Client: What surface does this minibinder cover on its target, a methyltransferase type 11 domain-containing protein from grasses (Poaceae)?

Target sequence: MRLLGESSRALCVAAGAGLAVDALHAAGVRDVTGVDLVDFPPLVRRADAHNLPFFDGAFDVALCDDPGAVTGALFPSRFAAELERTVRRGGAIVIAVERRFGFSTVAGLFRKSRVVEVRNATLDGSIVNIVILRSNNRTKTKPH

Starting binder: MDIEEIAKKAIKKYEAIMEFLKIVFEFLNSDSNDGSLSEEILEKVLKKVIKRQIKKEIKFFKR

Modelled complex:
């Protein structure tokens, strides 16, 4: 499986100054979109993650390396739902969560996704969980 | 904030992003040799990102 290759469509939310966008470009990912509430041209355009200006399934992978983005959002469940909406079925969502909040509560906001991995990390002195979810964005009746 | 402090913050921020992305690439590209970042590429990217970040902070501060 190769979800984050040269031709993959990546979204970085809460991208700040676009350092993750820069790093993904340098790693060979050509199609990287960065968004934040405050733009930082040319790498980061302004968008509100509660209502992303992208079509359903526009991305293969959505990333959020800011551990305060989801938990500090005005409406965390809507933030999570927009990441799920914009990531294609079978795509991935990767978020950082401060460990003190517990990853299970934050992961539970992603109602159409499944946690496939949780890793411990220290990002800039913050102890976090990096949570990897796979989108199973299905709304149809389940088979018996 | 002086240039050395800006550079130190940029390095820490870059290291955090690279730690995050190493885990991402390891998991999302697990069946491919492209699933990891080479140390040589990481070093080159670090130097470029730090240089850009320093220029950005200096330019913003001088406005």
């Amino acid at each position: 499986m190769r979800l984050l290759g040269e031709s993959s469509r990546a979204l970085c939310v809460a991208a700040g100054a676009g350092l993750a966008v820069d790093a993904l470009h340098a790693a060979g990912v050509r199609d990287v979109t960065g968004v934040d509430l405050v733009d930082f041209p040319p790498l980061v355009r302004r968008a509100d993650a509660h209502n992303l200006p992208f079509f359903d399934g526009a991305f293969d992978v959505a990333l959020c390396d800011d551990p305060g983005a989801v938990t500090g959002a005005l409406f965390p469940s809507r933030f999570a739902a927009e990441l799920e909406r914009t990531v294609r079925r079978g795509g991935a969502i990767v978020i950082a969560v401060e460990r003190r909040f517990g990853f299970s509560t934050v992961a539970g906001l992603f109602r159409k996704s499944r946690v496939v991995e949780v890793r411990n990390a220290t990002l800039d002195g913050s102890i976090v969980n990096i949570v990897i979810l796979r989108s199973n964005n299905r709304t149809k009746t389940k088979p018996h | 904030m002086d240039i050395e402090e800006i550079a130190k913050k940029a390095i820490k921020k870059y290291e955090a992003i690279m730690e995050f992305l190493k885990i991402v690439f390891e998991f999302l590209n697990s069946d491919s040799n492209d699933g990891s970042l080479s140390e040589e590429i990481l070093e080159k990217v670090l130097k470029k990102v730090i240089k850009r970040q320093i220029k950005k902070e200096i330019k913003f501060f001088k406005r």

Consultant: Its first helix lies across hydrophobic strands and reaches the target's N-terminal segment, while its second runs beside a target helix and nearby loops. All structures and outcomes here are computed, not measured. Each mutant is compared with the parent sequence, the best binder design so far.

Client: Take Val24Tyr with Glu26Asp. In the first helix, Val24 touches target Leu63 and Val94, and Glu26 forms a salt bridge with target Arg119.

Consultant: Predicted affinity is lower. Tyrosine reaches further, but binder Leu28 loses its backbone hydrogen bond to target Leu3, suggesting crowding. The shorter aspartate also loses the salt bridge, so either could be responsible.

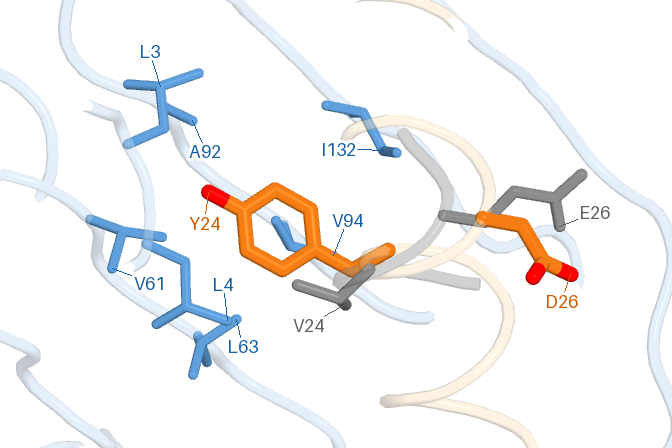
Val24Tyr and Glu26Asp near target Leu3, Leu63 and Val94, with old side chains gray, new ones orange and target residues blue. Throughout, dashed lines are the polar contacts of just the one model drawn; the description keeps to bonds found in a majority of the models.

Client: What about Phe20Pro, Asp34Ala and Val45Ile? Phe20 nestles among target Leu63, Val94, Ala96 and Ile130, loop residue Asp34 pairs with target Arg2, and second-helix Val45 meets target Ala23 and Ala26.

Consultant: This mutant is a poorer predicted binder. Proline touches only target Ala121 and Ile130, alanine drops the salt bridge, and isoleucine keeps just target Ala23. Vacating the ring's hydrophobic site is plausibly costly.

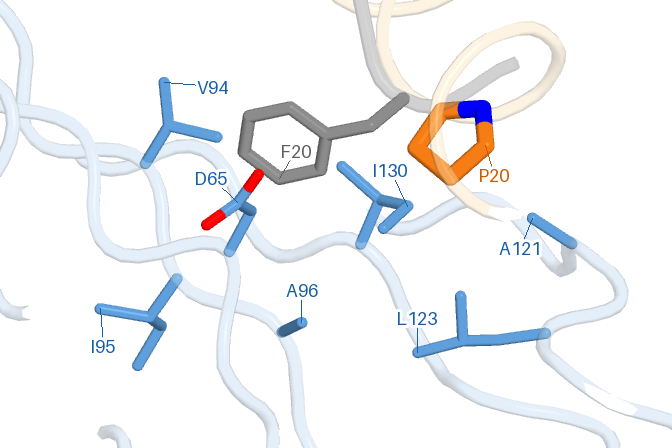
Phe20Pro with target Val94, Ala96, Ala121 and Ile130.

Client: And Val24Ala, Asp31Lys and Glu39Asp? Val24 has the same neighbors, Asp31 hydrogen-bonds to the backbone of target Met1, and Glu39 has no lasting contact.

Consultant: Predicted affinity is about the same, so the parent sequence stays. Alanine still touches target Val94, lysine rests against target Met1, and Asp39 stays free. Position 24 apparently needs little bulk.

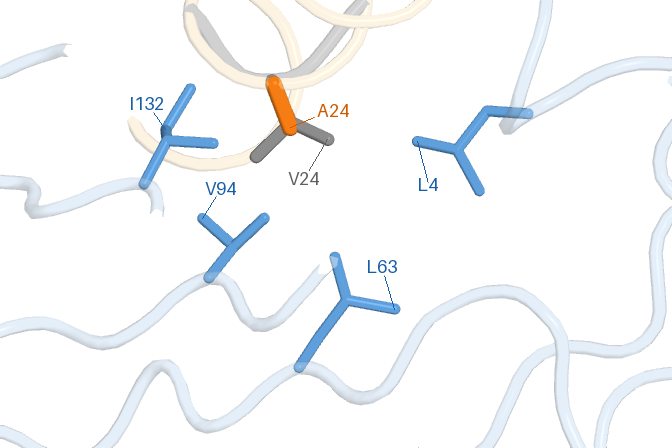
Val24Ala beside target Leu63 and Val94.

Client: How do Ala16Asp, Leu21Val and Phe27Tyr fare? Ala16 touches target Leu123 and Asp124, Leu21 target Ala23 and Leu24, and Phe27 target Val116, Glu117 and Ile132.

Consultant: They make a poorer predicted binder. Tyrosine and aspartate each add a hydrogen bond to the target backbone, but Asp16 sits near the like charge of target Asp124, and valine loses target Leu24. Repulsion and thinner packing may outweigh the gains.

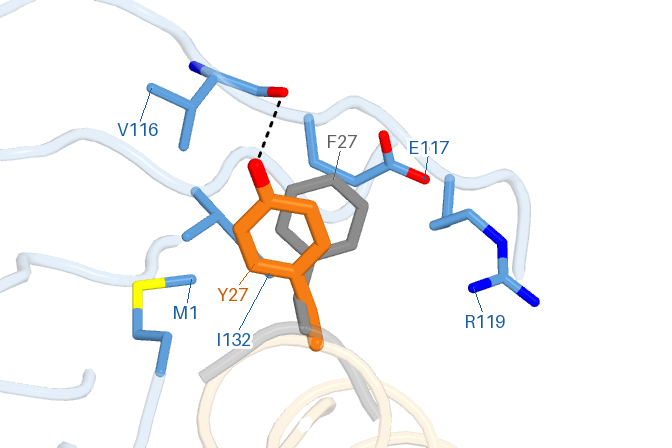
Phe27Tyr among target Met1, Val116, Glu117 and Ile132.

Client: Consider Glu19Lys, Phe27Val and Lys56His. Glu19 lies against target Leu123, Phe27 on that strand patch, and Lys56 against target Ala17 and Phe40.

Consultant: Predicted affinity is higher, and all three enter the parent sequence. Lysine hydrogen-bonds to the backbone of target Thr122, valine retains target Glu117 and Ile132, and histidine adds target Gly16. Lysine may suit a loop bearing an aspartate, though no substitution is isolated.

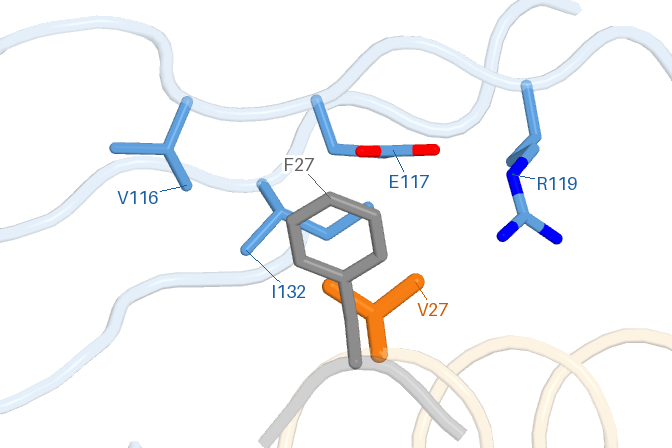
Phe27Val near target Val116, Glu117 and Ile132.

Client: What of Ala16Lys, Ile23Pro and Gln53Ser? Ala16 borders target Asp124, Ile23 touches target Arg119 and Ile130, and Gln53 meets target Leu19.

Consultant: The mutant is a better predicted binder and becomes the parent sequence. Lys16 forms a salt bridge with target Asp124, a likely benefit given the poorer mutant carrying aspartate there. Proline keeps only target Arg119 and serine loses contact, so both may be passengers.

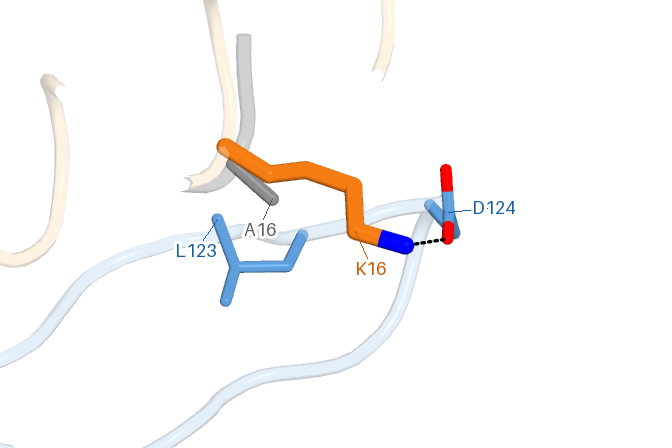
Ala16Lys beside target Leu123 and Asp124.

Client: Now Asn29Pro with Ile41Leu. Asn29 ends the first helix, hydrogen-bonding to the backbone of target Leu3 and Leu4, while Ile41 touches target Ala27.

Consultant: Predicted affinity is far lower, and no reliable binding position emerges. Proline cannot donate those hydrogen bonds and may distort the helix end, making it the likelier cause.

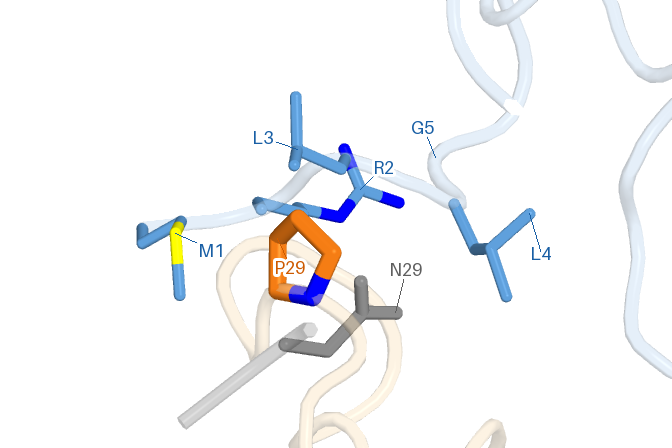
Asn29Pro overlaid on the parent's pose, near target Arg2, Leu3 and Leu4.

Client: Suppose we take Ile17Leu, Asn29Ser and Arg52Val. Ile17 touches target Ala20 and Asp65, Asn29 holds the N-terminal backbone, and Arg52 pairs with target Asp22.

Consultant: That gives a poorer predicted binder. Leucine settles on target Leu19 and Ala20, serine merely grazes target Met1 and Leu4, and valine reaches only target Leu19. The lost hydrogen bonds and salt bridge probably matter most.

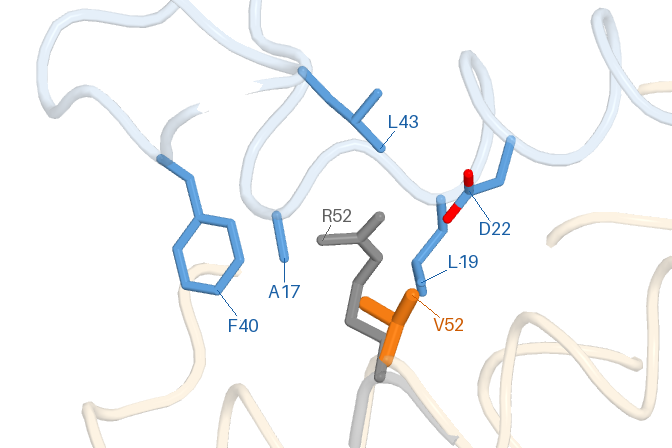
Arg52Val near target Ala17, Leu19, Asp22 and Leu43.

Client: And Asp31Arg with Val45Ile? Asp31 hydrogen-bonds to target Met1, and Val45 now touches only target Ala23.

Consultant: Predicted affinity is higher, so both carry forward. The longer isoleucine spans target Ala23 and Ala26, perhaps fitting this alanine-rich face better. Arginine only brushes target Met1, so its contacts don't explain the gain.

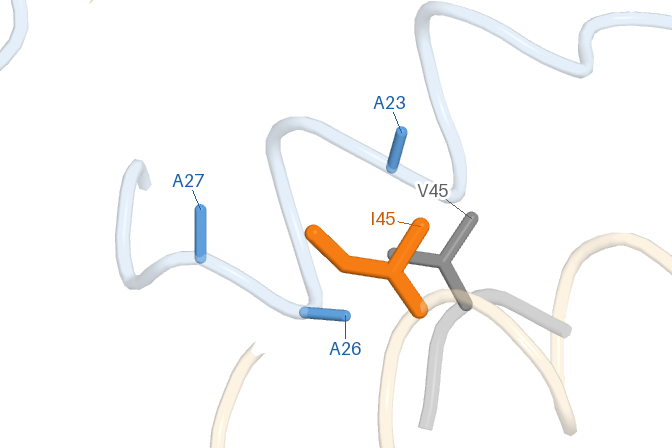
Val45Ile facing target Ala23, Ala26 and Ala27.

Client: What happens with Leu42Phe, Arg52Val and Phe60Tyr? Leu42 has no lasting contact, Arg52 lies along target Ala17 to Leu19 while pairing with Asp22, and Phe60 touches target Val38 and Phe40.

Consultant: The mutant is a far poorer predicted binder. None of the new residues holds a contact, and binder Lys48 and Lys59 lose theirs to target Ala26 and Phe40. The second helix seems to lose its seat.

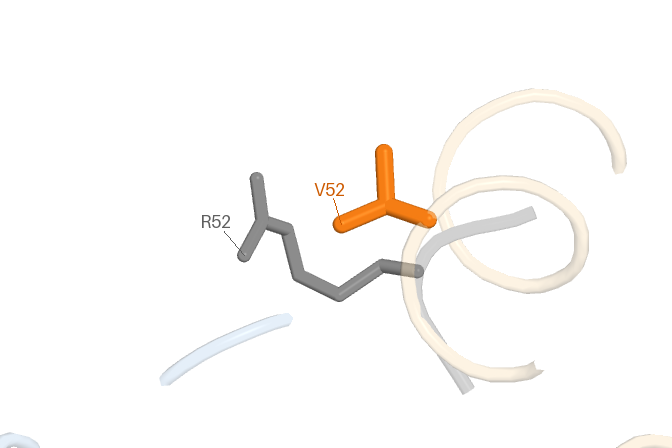
Arg52Val with the parent laid onto the mutant's pose and no target residue near enough to draw.

Client: How about Ile17Leu with Val24Ala? Ile17 still touches target Ala20 and Asp65, and Val24 only target Val94.

Consultant: Together they make a better predicted binder, the new parent sequence. Leucine trades the acidic target Asp65 for hydrophobic Leu19, and alanine keeps target Val94. Binder Phe20 and Leu28 gain target Ile95 and Ile132, respectively, suggesting that the helix settles more snugly.

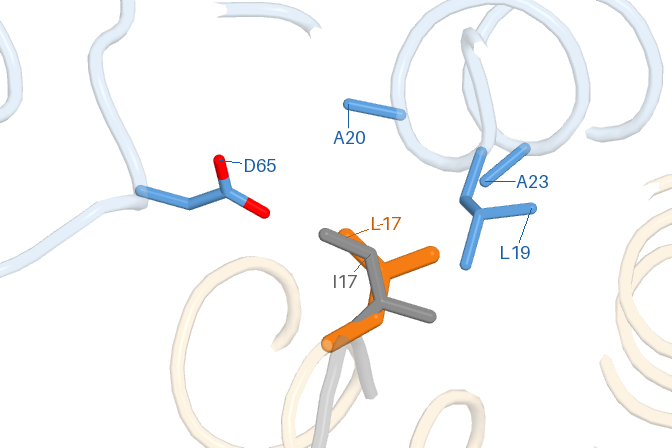
Ile17Leu among target Leu19, Ala20 and Asp65.

Client: Take Ile41Tyr, Arg52Val and Phe60Tyr. Ile41 sits on target Ala27, Arg52 pairs with target Asp22, and Phe60 skims target Val38.

Consultant: Predicted affinity is far lower. Tyr41 has no stable partner, Val52 moves to target Asp22 and Ala26 without a salt bridge, and Tyr60 meets target Phe40 and Leu43. The second helix appears to slide without its charged anchor.

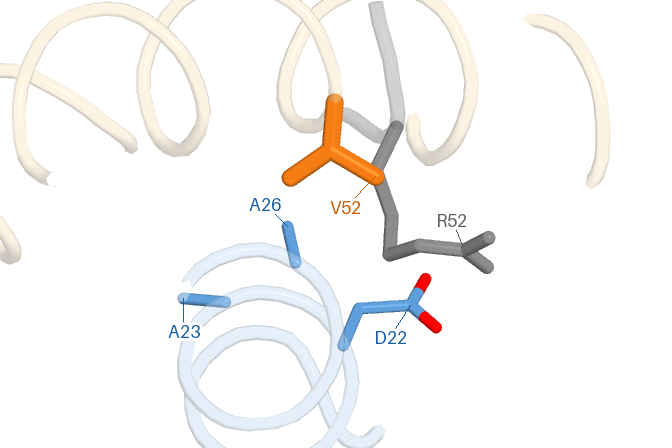
Arg52Val near target Asp22, Ala23 and Ala26, with the parent laid onto the mutant's pose.

Client: What about Asn29Ser with Gly35Asp? Asn29 bonds to target Leu3 and Leu4, while Gly35, in the loop, makes no regular contact.

Consultant: This is a poorer predicted binder. Serine keeps only the bond to target Leu4, and binder Ser30 loses its backbone bond to target Met1. Serine is probably too short, although Asp35, which also lacks a partner, could alter the loop.

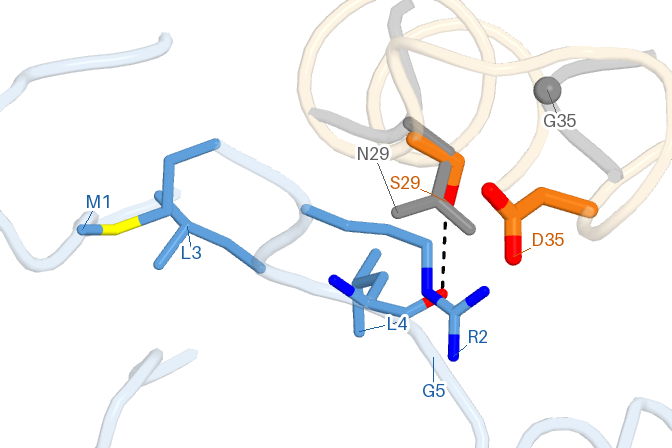
Asn29Ser and Gly35Asp with target Met1 through Gly5.

Client: And Phe20Tyr, Leu28Pro and Ser30Ala? Phe20 fills its hydrophobic site. Leu28 touches target Val61, Ala92 and Ile132 and makes backbone bonds with target Arg2 and Leu3, as Ser30 does with target Met1.

Consultant: Predicted affinity is far lower, with no dependable placement on the target. Proline could disrupt the backbone pairing, and tyrosine might bury an unsatisfied hydroxyl, but their effects can't be separated.

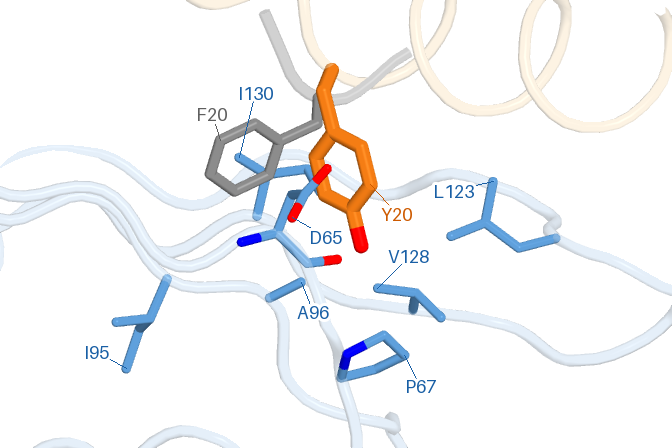
Phe20Tyr overlaid on the parent's pose, near target Asp65, Ile95, Ala96 and Ile130.

Client: Consider Leu28Val with Ser32Glu. Leu28 has those same contacts, and Ser32 touches target Arg2.

Consultant: The result is a poorer predicted binder. Valine keeps target Leu3, Leu4 and Ala92 but loses Val61, Ile132 and the backbone bonds, suggesting that leucine's reach matters. Glutamate finds no partner, even though it could in principle pair with target Arg2.

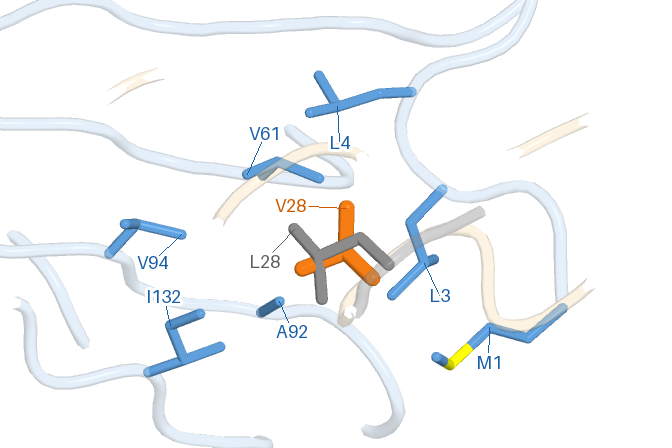
Leu28Val among target Leu3, Val61, Ala92 and Ile132.

Client: How do Leu17Ser, Phe20Leu and Ile45Trp fare? Leu17 covers target Leu19 and Ala20, Phe20 sits against the strands, and Ile45 touches target Ala23.

Consultant: Predicted affinity is far lower, and the binder's position is uncertain. Serine and leucine both offer less hydrophobic surface than the residues they replace, while tryptophan may crowd the target helix.

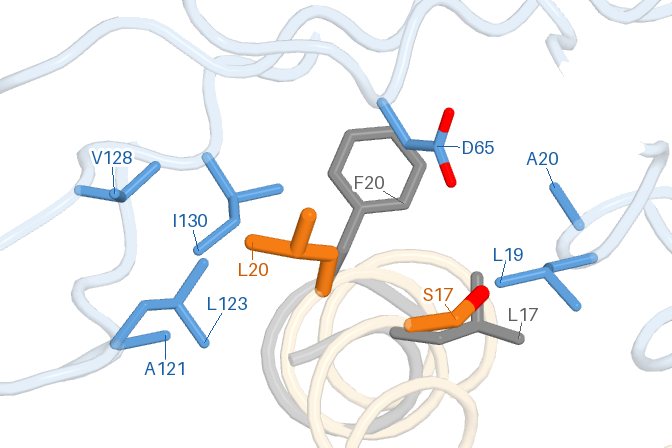
Phe20Leu and Leu17Ser near target Leu19, Ala20, Leu123 and Ile130.

Client: What of Lys12His with Ile41Val? Lys12 makes no persistent contact, and Ile41 touches target Ala27.

Consultant: Predicted affinity is essentially unchanged, so neither is kept. Histidine hydrogen-bonds to target Asp124, and valine still touches target Ala27. An exposed hydrogen bond may add little, since water competes for it.

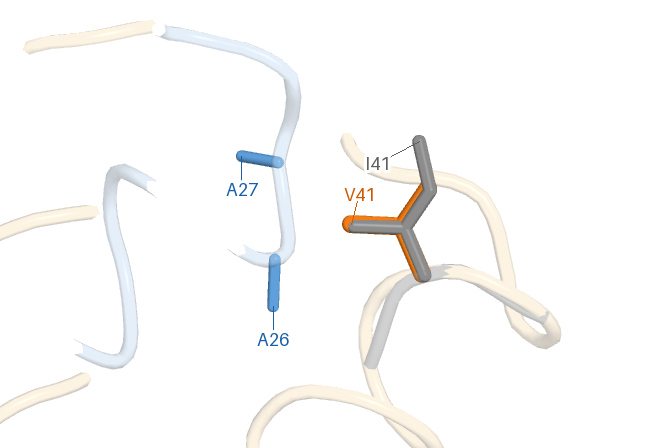
Ile41Val beside target Ala26 and Ala27.

Client: And Lys44Glu with Arg52Val? Lys44 touches target Ala26, and Arg52 still pairs with target Asp22.

Consultant: That mutant is a poorer predicted binder. Glutamate keeps target Ala26 and valine keeps target Ala17 and Leu19, but the salt bridges to target Asp22 from binder positions 48 and 52 disappear. Removing positive charge from this face probably hurts.

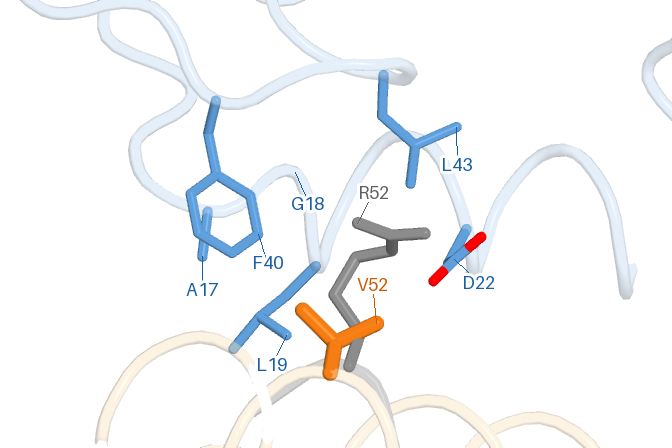
Arg52Val among target Ala17, Leu19, Asp22 and Leu43.

Client: Which design is best overall?

Consultant: The parent sequence completed by Ile17Leu and Val24Ala. It also carries Ala16Lys, Glu19Lys, Ile23Pro, Phe27Val, Asp31Arg, Val45Ile, Gln53Ser and Lys56His. Its predicted affinity is far higher than the starting design's, and its interface is modelled with confidence.

Final binder: MDIEEIAKKAIKKYEKLMKFLKPAFEVLNSRSNDGSLSEEILEKILKKVIKRSIKHEIKFFKR

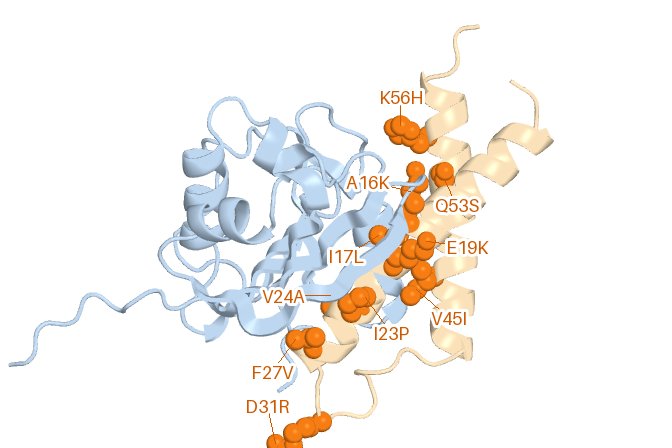
The final complex, with the target pale blue, the binder pale orange and side chains that differ from the start as orange spheres.

Client: So what does this target want from a binder?

Consultant: The predictions favor phenylalanine at binder position 20 against the hydrophobic strands, and leucine at 28 with asparagine at 29 to grip the N-terminal segment. They favor complementary charges around these anchors: Lys16 for target Asp124, Glu26 for target Arg119, Asp34 for target Arg2, and Lys48 and Arg52 for target Asp22. Modest hydrophobic side chains suit the rest, with leucine at 17, alanine at 24, valine at 27 and isoleucine at 45.

They disfavor replacing Phe20, Leu28, Asn29 or Arg52, putting an acid at 16, and placing large aromatics at 24, 41 or 45. Proline is tolerated at 23 but appears only in poorer predicted binders at 20, 28 and 29. Because every mutant combines substitutions, each of these preferences remains an inference.